Biochemist: This site on a CBS domain-containing protein from Rhodobacterales mixes greasy side chains with charged ones. How can a nanobody cover the former without stranding the latter away from water?

The target is: MRDVHQIMQSDVTIITPDTTAQAVAALMQARNIGFVPVCENRRPVGVVTDRDIVLRLMCRTGLGADMSVGQIMSEPVITCRADDSISHGAGIMGDYQIRRLIVCDDDGQIVGILSLGDIARDVCEKTAGETLGEIVEFR

The starting nanobody is: QVQLQESGGGLVQAGGSLRLSCKASGITLSHYLTTWYRQAPGKERELVALIYPTGFTSTVDSVKGRFTISRDNVQNTVYLEMNNLKPEDTAVYYCNAESSYFDADYWGQGTQVTVSS

Predicted complex (target, then binder):
Amino acid sequence: MRDVHQIMQSDVTIITPDTTAQAVAALMQARNIGFVPVCENRRPVGVVTDRDIVLRLMCRTGLGADMSVGQIMSEPVITCRADDSISHGAGIMGDYQIRRLIVCDDDGQIVGILSLGDIARDVCEKTAGETLGEIVEFR
Amino acid sequence: QVQLQESGGGLVQAGGSLRLSCKASGITLSHYLTTWYRQAPGKERELVALIYPTGFTSTVDSVKGRFTISRDNVQNTVYLEMNNLKPEDTAVYYCNAESSYFDADYWGQGTQVTVSS
């Protein structure tokens, strides 16, 4: 049985609420990512997506590159624990209609991001293995 | 079964005031970027004011100083207080709640504001 921590992305880029929209956009480009947790002392307080940044930068004058992410971030942050089952994580994503979960340890500090893609890949690997096993065992 | 219901529109003379309300059911409105848009006949829908989940607000230059957006989390309602109304403010006003994080984009049915000279 796999837990969330076994399939999650653990190399997580995080920022603080005082990070500017311009700095986040540069970071997103440099790391080729579109979803960034906003944290204080490694505790998640919000999230910012590339869609958030594009819409803010494309909006009218005075609300662009120098806005802090703490002004525009999404709240609340939806989390799960690193030792939760993958199916529990998938359930949370379905309930909230989200494609990414912030994964926290028992102290509430971020340790990873679980994506719908991570889950889909794990399901495909299990299904392929079970199908091959059944073919070999049944006559 | 998410619904946004606008109210508070009507007929008012130039220089007058109105307060629009956008009451939500089925969602917690403070989790969403909430925007007032308006559309006059034959014109494109335009953004008027918005409020972020964080409480940060913005208004467009044409209404700055006259319109104020606010939110009451207990009533699950976003307001647009409109002062010193002008005939150019005549439009149907729409409430929108959106989130890229929650993959959502909800619209109300609109409320008519008519400002006579």

Structural biologist: All structures and binding effects here are predictions, not measurements. Numbering runs sequentially along each chain, without an antibody scheme.

Biochemist: The first step is Y52I/F56D/Y101W. Binder Tyr52 touches target Ile72, and binder Phe56 covers target Leu63, Met67 and Gln71. In CDR3, Tyr101 sits among target Phe35, Val47, Ser74, Ile78 and Ile98, hydrogen-bonding to Ile78's backbone.

Structural biologist: Predicted affinity decreases sharply. No reliable binding arrangement emerges, so contacts cannot identify the responsible mutation.

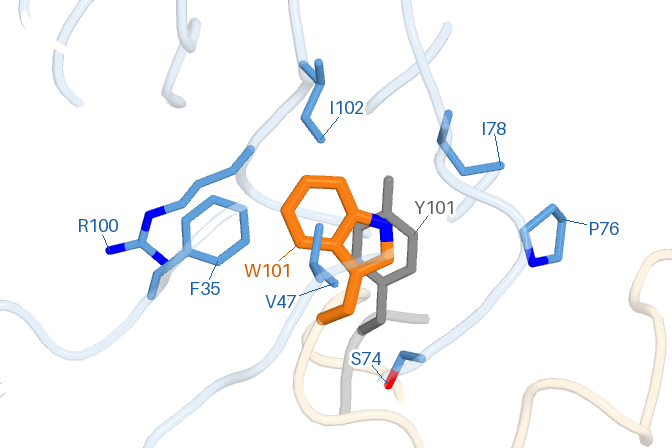
Y101W is shown with the old side chain gray, the new orange, and target residues including Phe35, Val47 and Ile78 blue. Throughout, dashed lines are the polar contacts of just the one model drawn; a bond that most other predictions lack is treated as absent in the text.

Biochemist: What about P53I/Y101P? That changes the same tyrosine and CDR2's Pro53, which grazes target Met73 and Glu75.

Structural biologist: It is far less likely to bind, by the model, and its placement is uncertain. Proline lacks tyrosine's aromatic ring and hydroxyl, and may distort the loop.

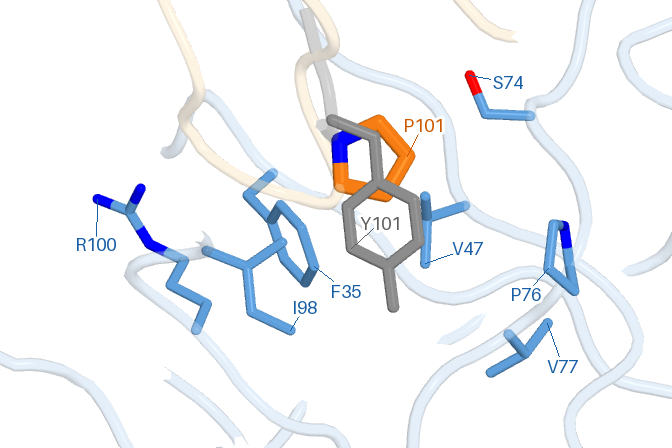
Y101P is shown with target Phe35, Val47 and Ile98.

Biochemist: And P53F/F102L/D103T? Binder Phe102 lies against target Pro76, Ile78 and Ile98, while binder Asp103 pairs with target Arg99.

Structural biologist: This is computed to be strongly unfavorable. There is no dependable structure, though losing an aromatic ring and a salt bridge could contribute.

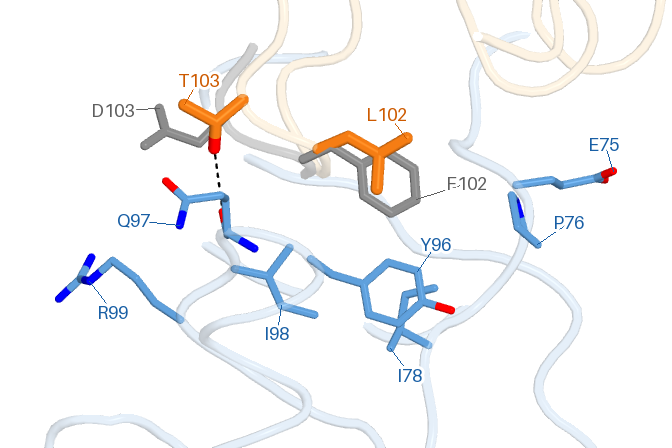
F102L/D103T is shown with target Pro76, Ile78, Ile98 and Arg99.

Biochemist: Next is Y52F/P53E/S100Y. Besides those CDR2 positions, it changes binder Ser100, which hydrogen-bonds to target Thr49 and Asp52 and touches Arg51.

Structural biologist: Predicted affinity increases, making this the current lead. Binder Phe52 meets target Leu63 and Ile72, binder Glu53 forms a salt bridge with target Arg56, and binder Tyr100 lies along target Arg51, Leu55 and Arg56. Charge pairing and broader helix coverage probably outweigh serine's lost hydrogen bonds, though no mutation is isolated.

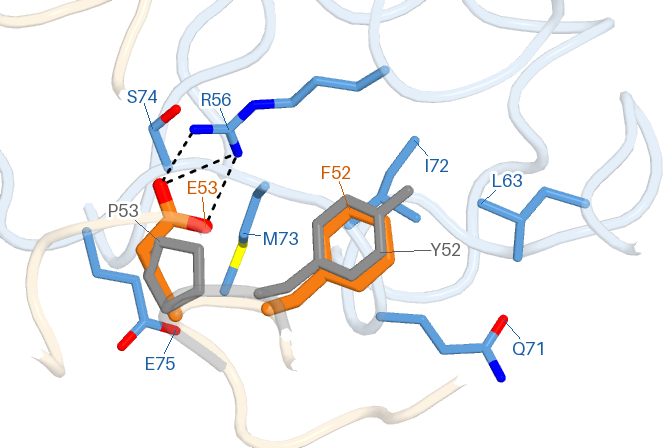
Y52F/P53E is shown with target Arg56, Leu63 and Ile72.

Biochemist: On that lead, what does T57I/D103N/D105N do? Binder Asp103 now only brushes target Gln97; the other two lack steady contacts.

Structural biologist: It is predicted to be beneficial and becomes the current lead. Contacts are essentially unchanged and don't explain the gain.

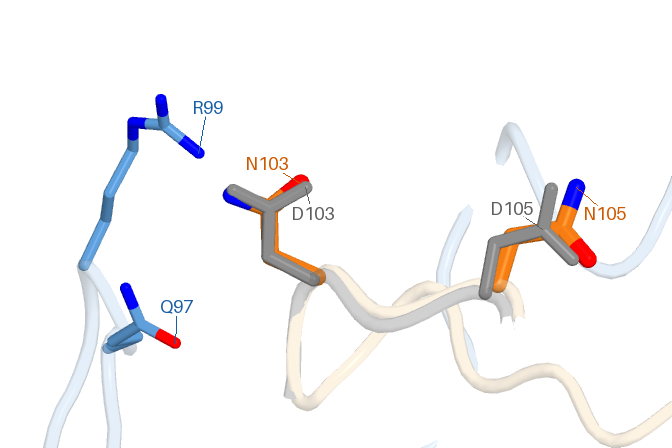
D103N/D105N is shown with target Gln97 and Arg99.

Biochemist: F52Y/I57T/Y100S restores three starting residues, replacing the rings on target Leu63 and Leu55.

Structural biologist: It is predicted to bind more weakly than the current lead. Binder Tyr52 hydrogen-bonds to target Arg56's backbone and binder Ser100 regains its polar partners, but these apparently cannot replace Tyr100's broad contact.

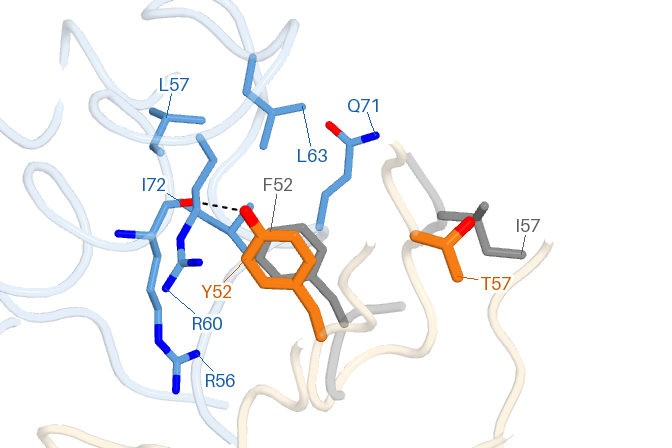
F52Y/I57T is shown with target Arg56, Leu63 and Ile72.

Biochemist: F52L/E53T/Y100E changes both rings again, plus the glutamate paired with target Arg56. What follows?

Structural biologist: A large decrease in predicted affinity, with no trustworthy placement. Threonine cannot keep the salt bridge, and binder Glu100 might repel target Asp52.

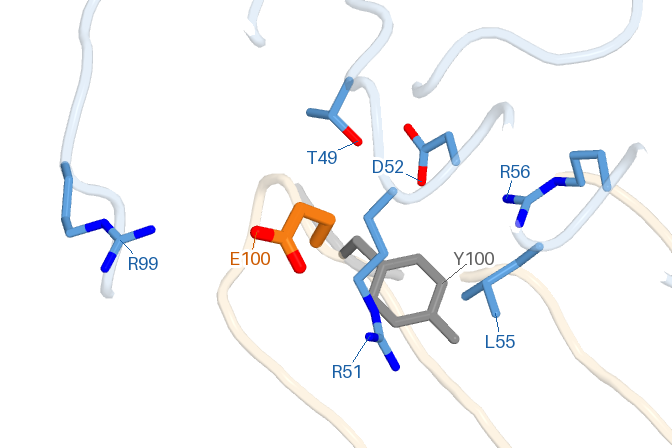
Y100E is shown with target Arg51, Asp52 and Arg56.

Biochemist: How about T54N/Y100V/N103F? Binder Thr54 hydrogen-bonds to target Gln71's backbone and touches target Met73 and Glu75.

Structural biologist: It is predicted to be strongly deleterious. Binder Asn54 bonds to target Gly70's backbone instead, and binder Phe103 reaches target Arg99. Binder Val100 misses target Leu55 and Arg56, probably because it is too short.

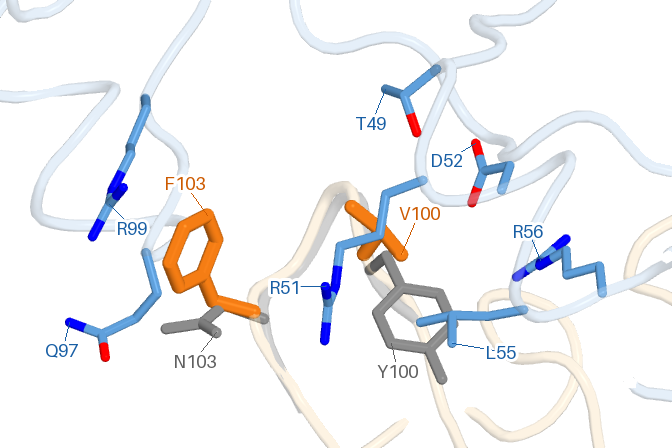
Y100V/N103F is shown with target Arg51, Leu55 and Arg99.

Biochemist: F52H/Y101R alters the ring on target Ile72 and the tyrosine beside target Val47. How does it fare?

Structural biologist: Binding is much less likely, by the model, which settles on no clear complex. Burying arginine's charge in a largely nonpolar pocket is plausibly costly.

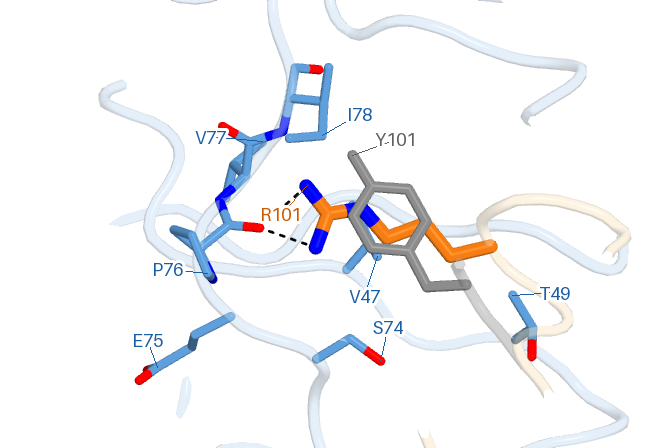
Y101R is shown with target Val47, Ser74 and Ile78.

Biochemist: And T35Y/F56M/Y101F? Binder Thr35 hydrogen-bonds to target Arg60, and binder Phe56 rests on target Met67 and Gln71.

Structural biologist: This is computed to be highly unfavorable, and the geometry is unresolved. Phenylalanine cannot make tyrosine's hydrogen bond to target Ile78, but either accompanying mutation could also matter.

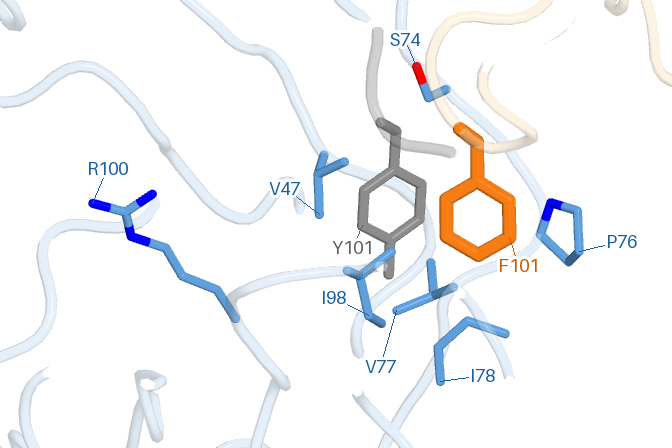
Y101F is shown with target Val47, Ile78 and Ile98.

Biochemist: Consider S30L/S58P/E98P. Binder Ser30 skims target Glu75, binder Ser58 touches target Leu63, and binder Glu98 holds target Arg56 through a salt bridge and a backbone hydrogen bond.

Structural biologist: Predicted affinity decreases greatly. Binder Leu30 finds no steady partner and Pro58 keeps its contact, while Pro98 nearly loses target Arg56. Proline has neither a charge nor a backbone NH, which may explain the loss.

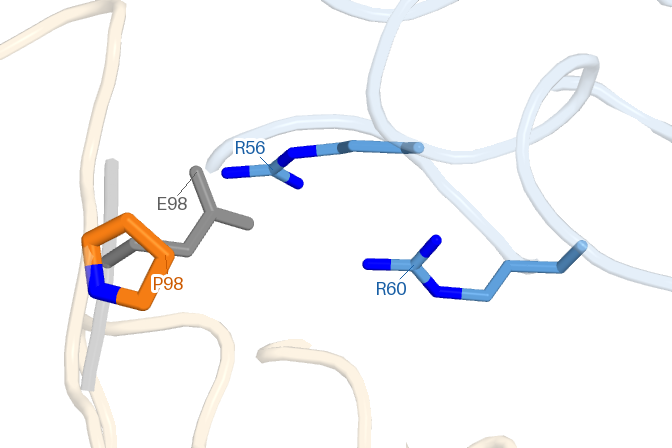
E98P is shown with target Arg56 and Arg60.

Biochemist: In L33E/E53A/Y100G, all the replaced residues contact target Arg56. What happens?

Structural biologist: It is predicted to bind far more weakly. Binder Glu33 forms salt bridges with target Arg56 and Arg60, but binder Ala53 and Gly100 hardly reach the surface. New charge pairs seemingly cannot offset the lost interactions.

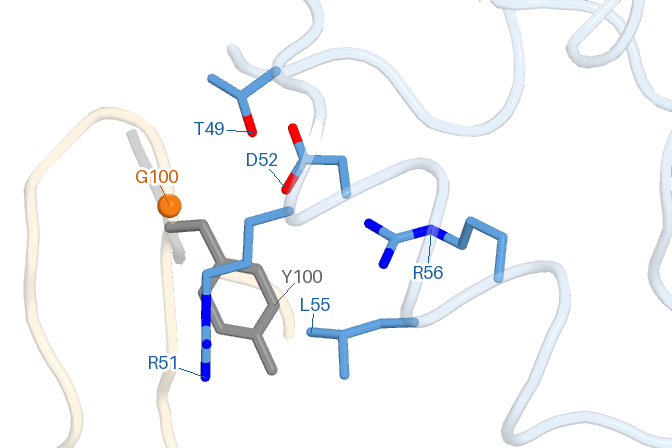
Y100G is shown with target Arg51, Leu55 and Arg56.

Biochemist: What of Y101I/N103F, at the pocket tyrosine and the asparagine near target Gln97?

Structural biologist: The pair is predicted to be severely deleterious. Binder Phe103 meets target Arg99, while binder Ile101 keeps only target Val47 and Ser74. It loses the hydrogen bond and probably underfills the pocket.

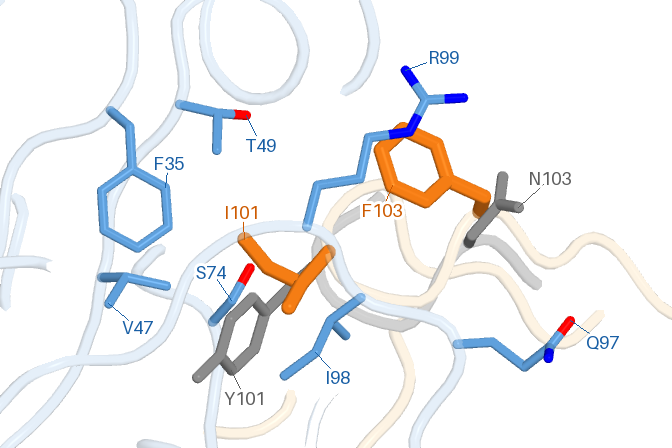
Y101I/N103F is shown with target Phe35, Val47, Ser74 and Arg99.

Biochemist: F52Y/E53S/Y100S revisits the contacts with target Ile72, Arg56 and Leu55. What is the result?

Structural biologist: Predicted affinity decreases. Binder Tyr52 still touches target Ile72, and the serines hydrogen-bond to target Thr49, Asp52 and the Met73 and Glu75 backbones. Those bonds appear to be worth less than the salt bridge and ring together.

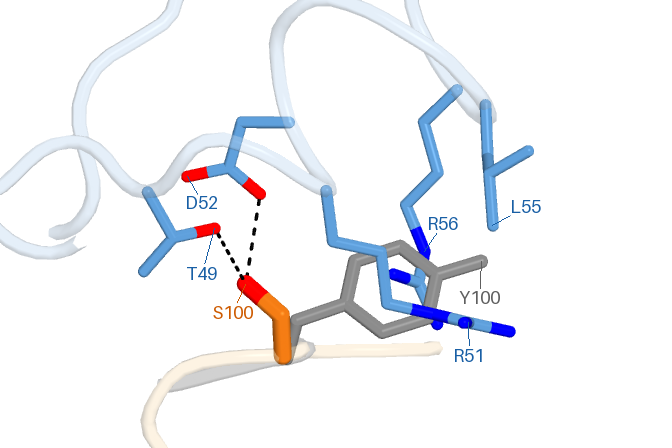
Y100S is shown with target Thr49, Arg51 and Asp52.

Biochemist: What about T28I/S58F? In CDR1, Thr28 has no stable contact; in CDR2, Ser58 sits against target Leu63.

Structural biologist: This is predicted to bind more tightly and becomes the current lead. Binder Phe58 covers target Gly62 and Leu63, while binder Ile28 remains unengaged. Wider loop coverage is the likely reason, even though binder Phe52 loses target Leu63 and binder Thr35 loses its bond to target Arg60.

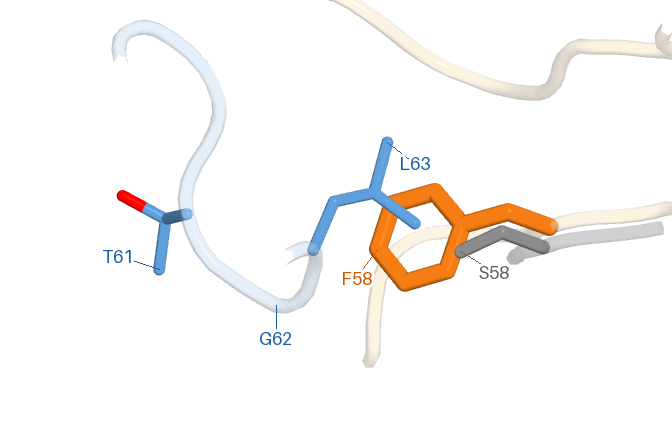
S58F is shown with target Thr61, Gly62 and Leu63.

Biochemist: From there, E53P/F58D/Y100S changes that new ring and two partners of target Arg56. Its effect?

Structural biologist: It is computed to be unfavorable. Binder Asp58 retains only target Leu63, binder Pro53 makes no salt bridge, and binder Ser100 returns to its earlier partners. Reduced coverage and charge pairing may both contribute.

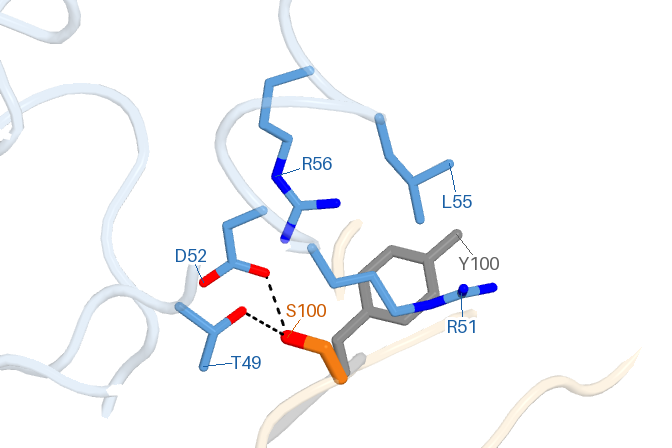
Y100S is shown with target Thr49, Asp52, Leu55 and Arg56.

Biochemist: And F56Y/Y101W, at the ring on target Met67 and Gln71 and the pocket tyrosine?

Structural biologist: It is less likely to bind, by the model. Binder Tyr56 keeps both partners. Binder Trp101 gains target Val77 but loses target Phe35 and the hydrogen bond to Ile78, suggesting that fit matters more than size.

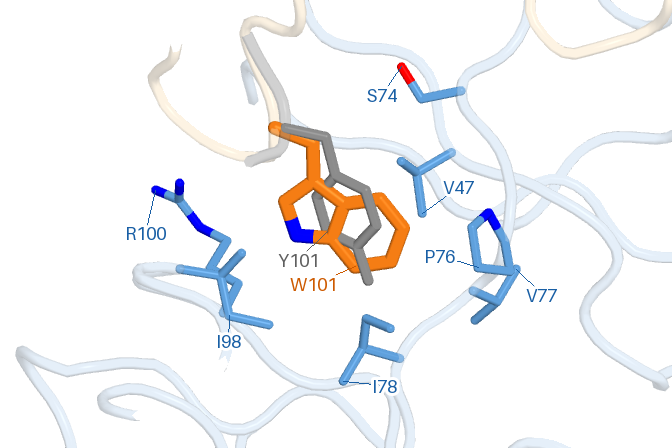
Y101W is shown with target Val47, Val77 and Ile78.

Biochemist: Which design is best overall?

Structural biologist: The one carrying T28I/Y52F/P53E/T57I/S58F/S100Y/D103N/D105N. It is predicted to bind far more tightly than the start, with a confidently modelled interface.

Its sequence is: QVQLQESGGGLVQAGGSLRLSCKASGIILSHYLTTWYRQAPGKERELVALIFETGFIFTVDSVKGRFTISRDNVQNTVYLEMNNLKPEDTAVYYCNAESYYFNANYWGQGTQVTVSS

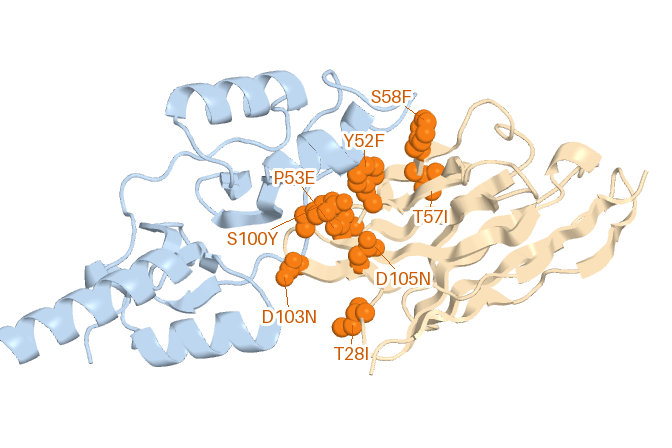
The final complex shows the target pale blue, the binder pale orange, and side chains differing from the start as orange spheres.

Biochemist: So what does this target want from a binder?

Structural biologist: The predictions favor tyrosine at binder position 101, filling the pocket and bonding to target Ile78's backbone, flanked by binder Tyr100 on the helix and Phe102 on nonpolar side chains. They favor binder Glu53 and Glu98 around target Arg56, binder Thr54 at target Gln71's backbone, and phenylalanines at binder positions 52, 56 and 58 over target Ile72, Met67 and Leu63.

They disfavor replacing binder Tyr101, shrinking Tyr100, putting proline at 98, or trading rings and salt bridges for small polar residues. Because every step combines mutations, each single-position preference remains an inference.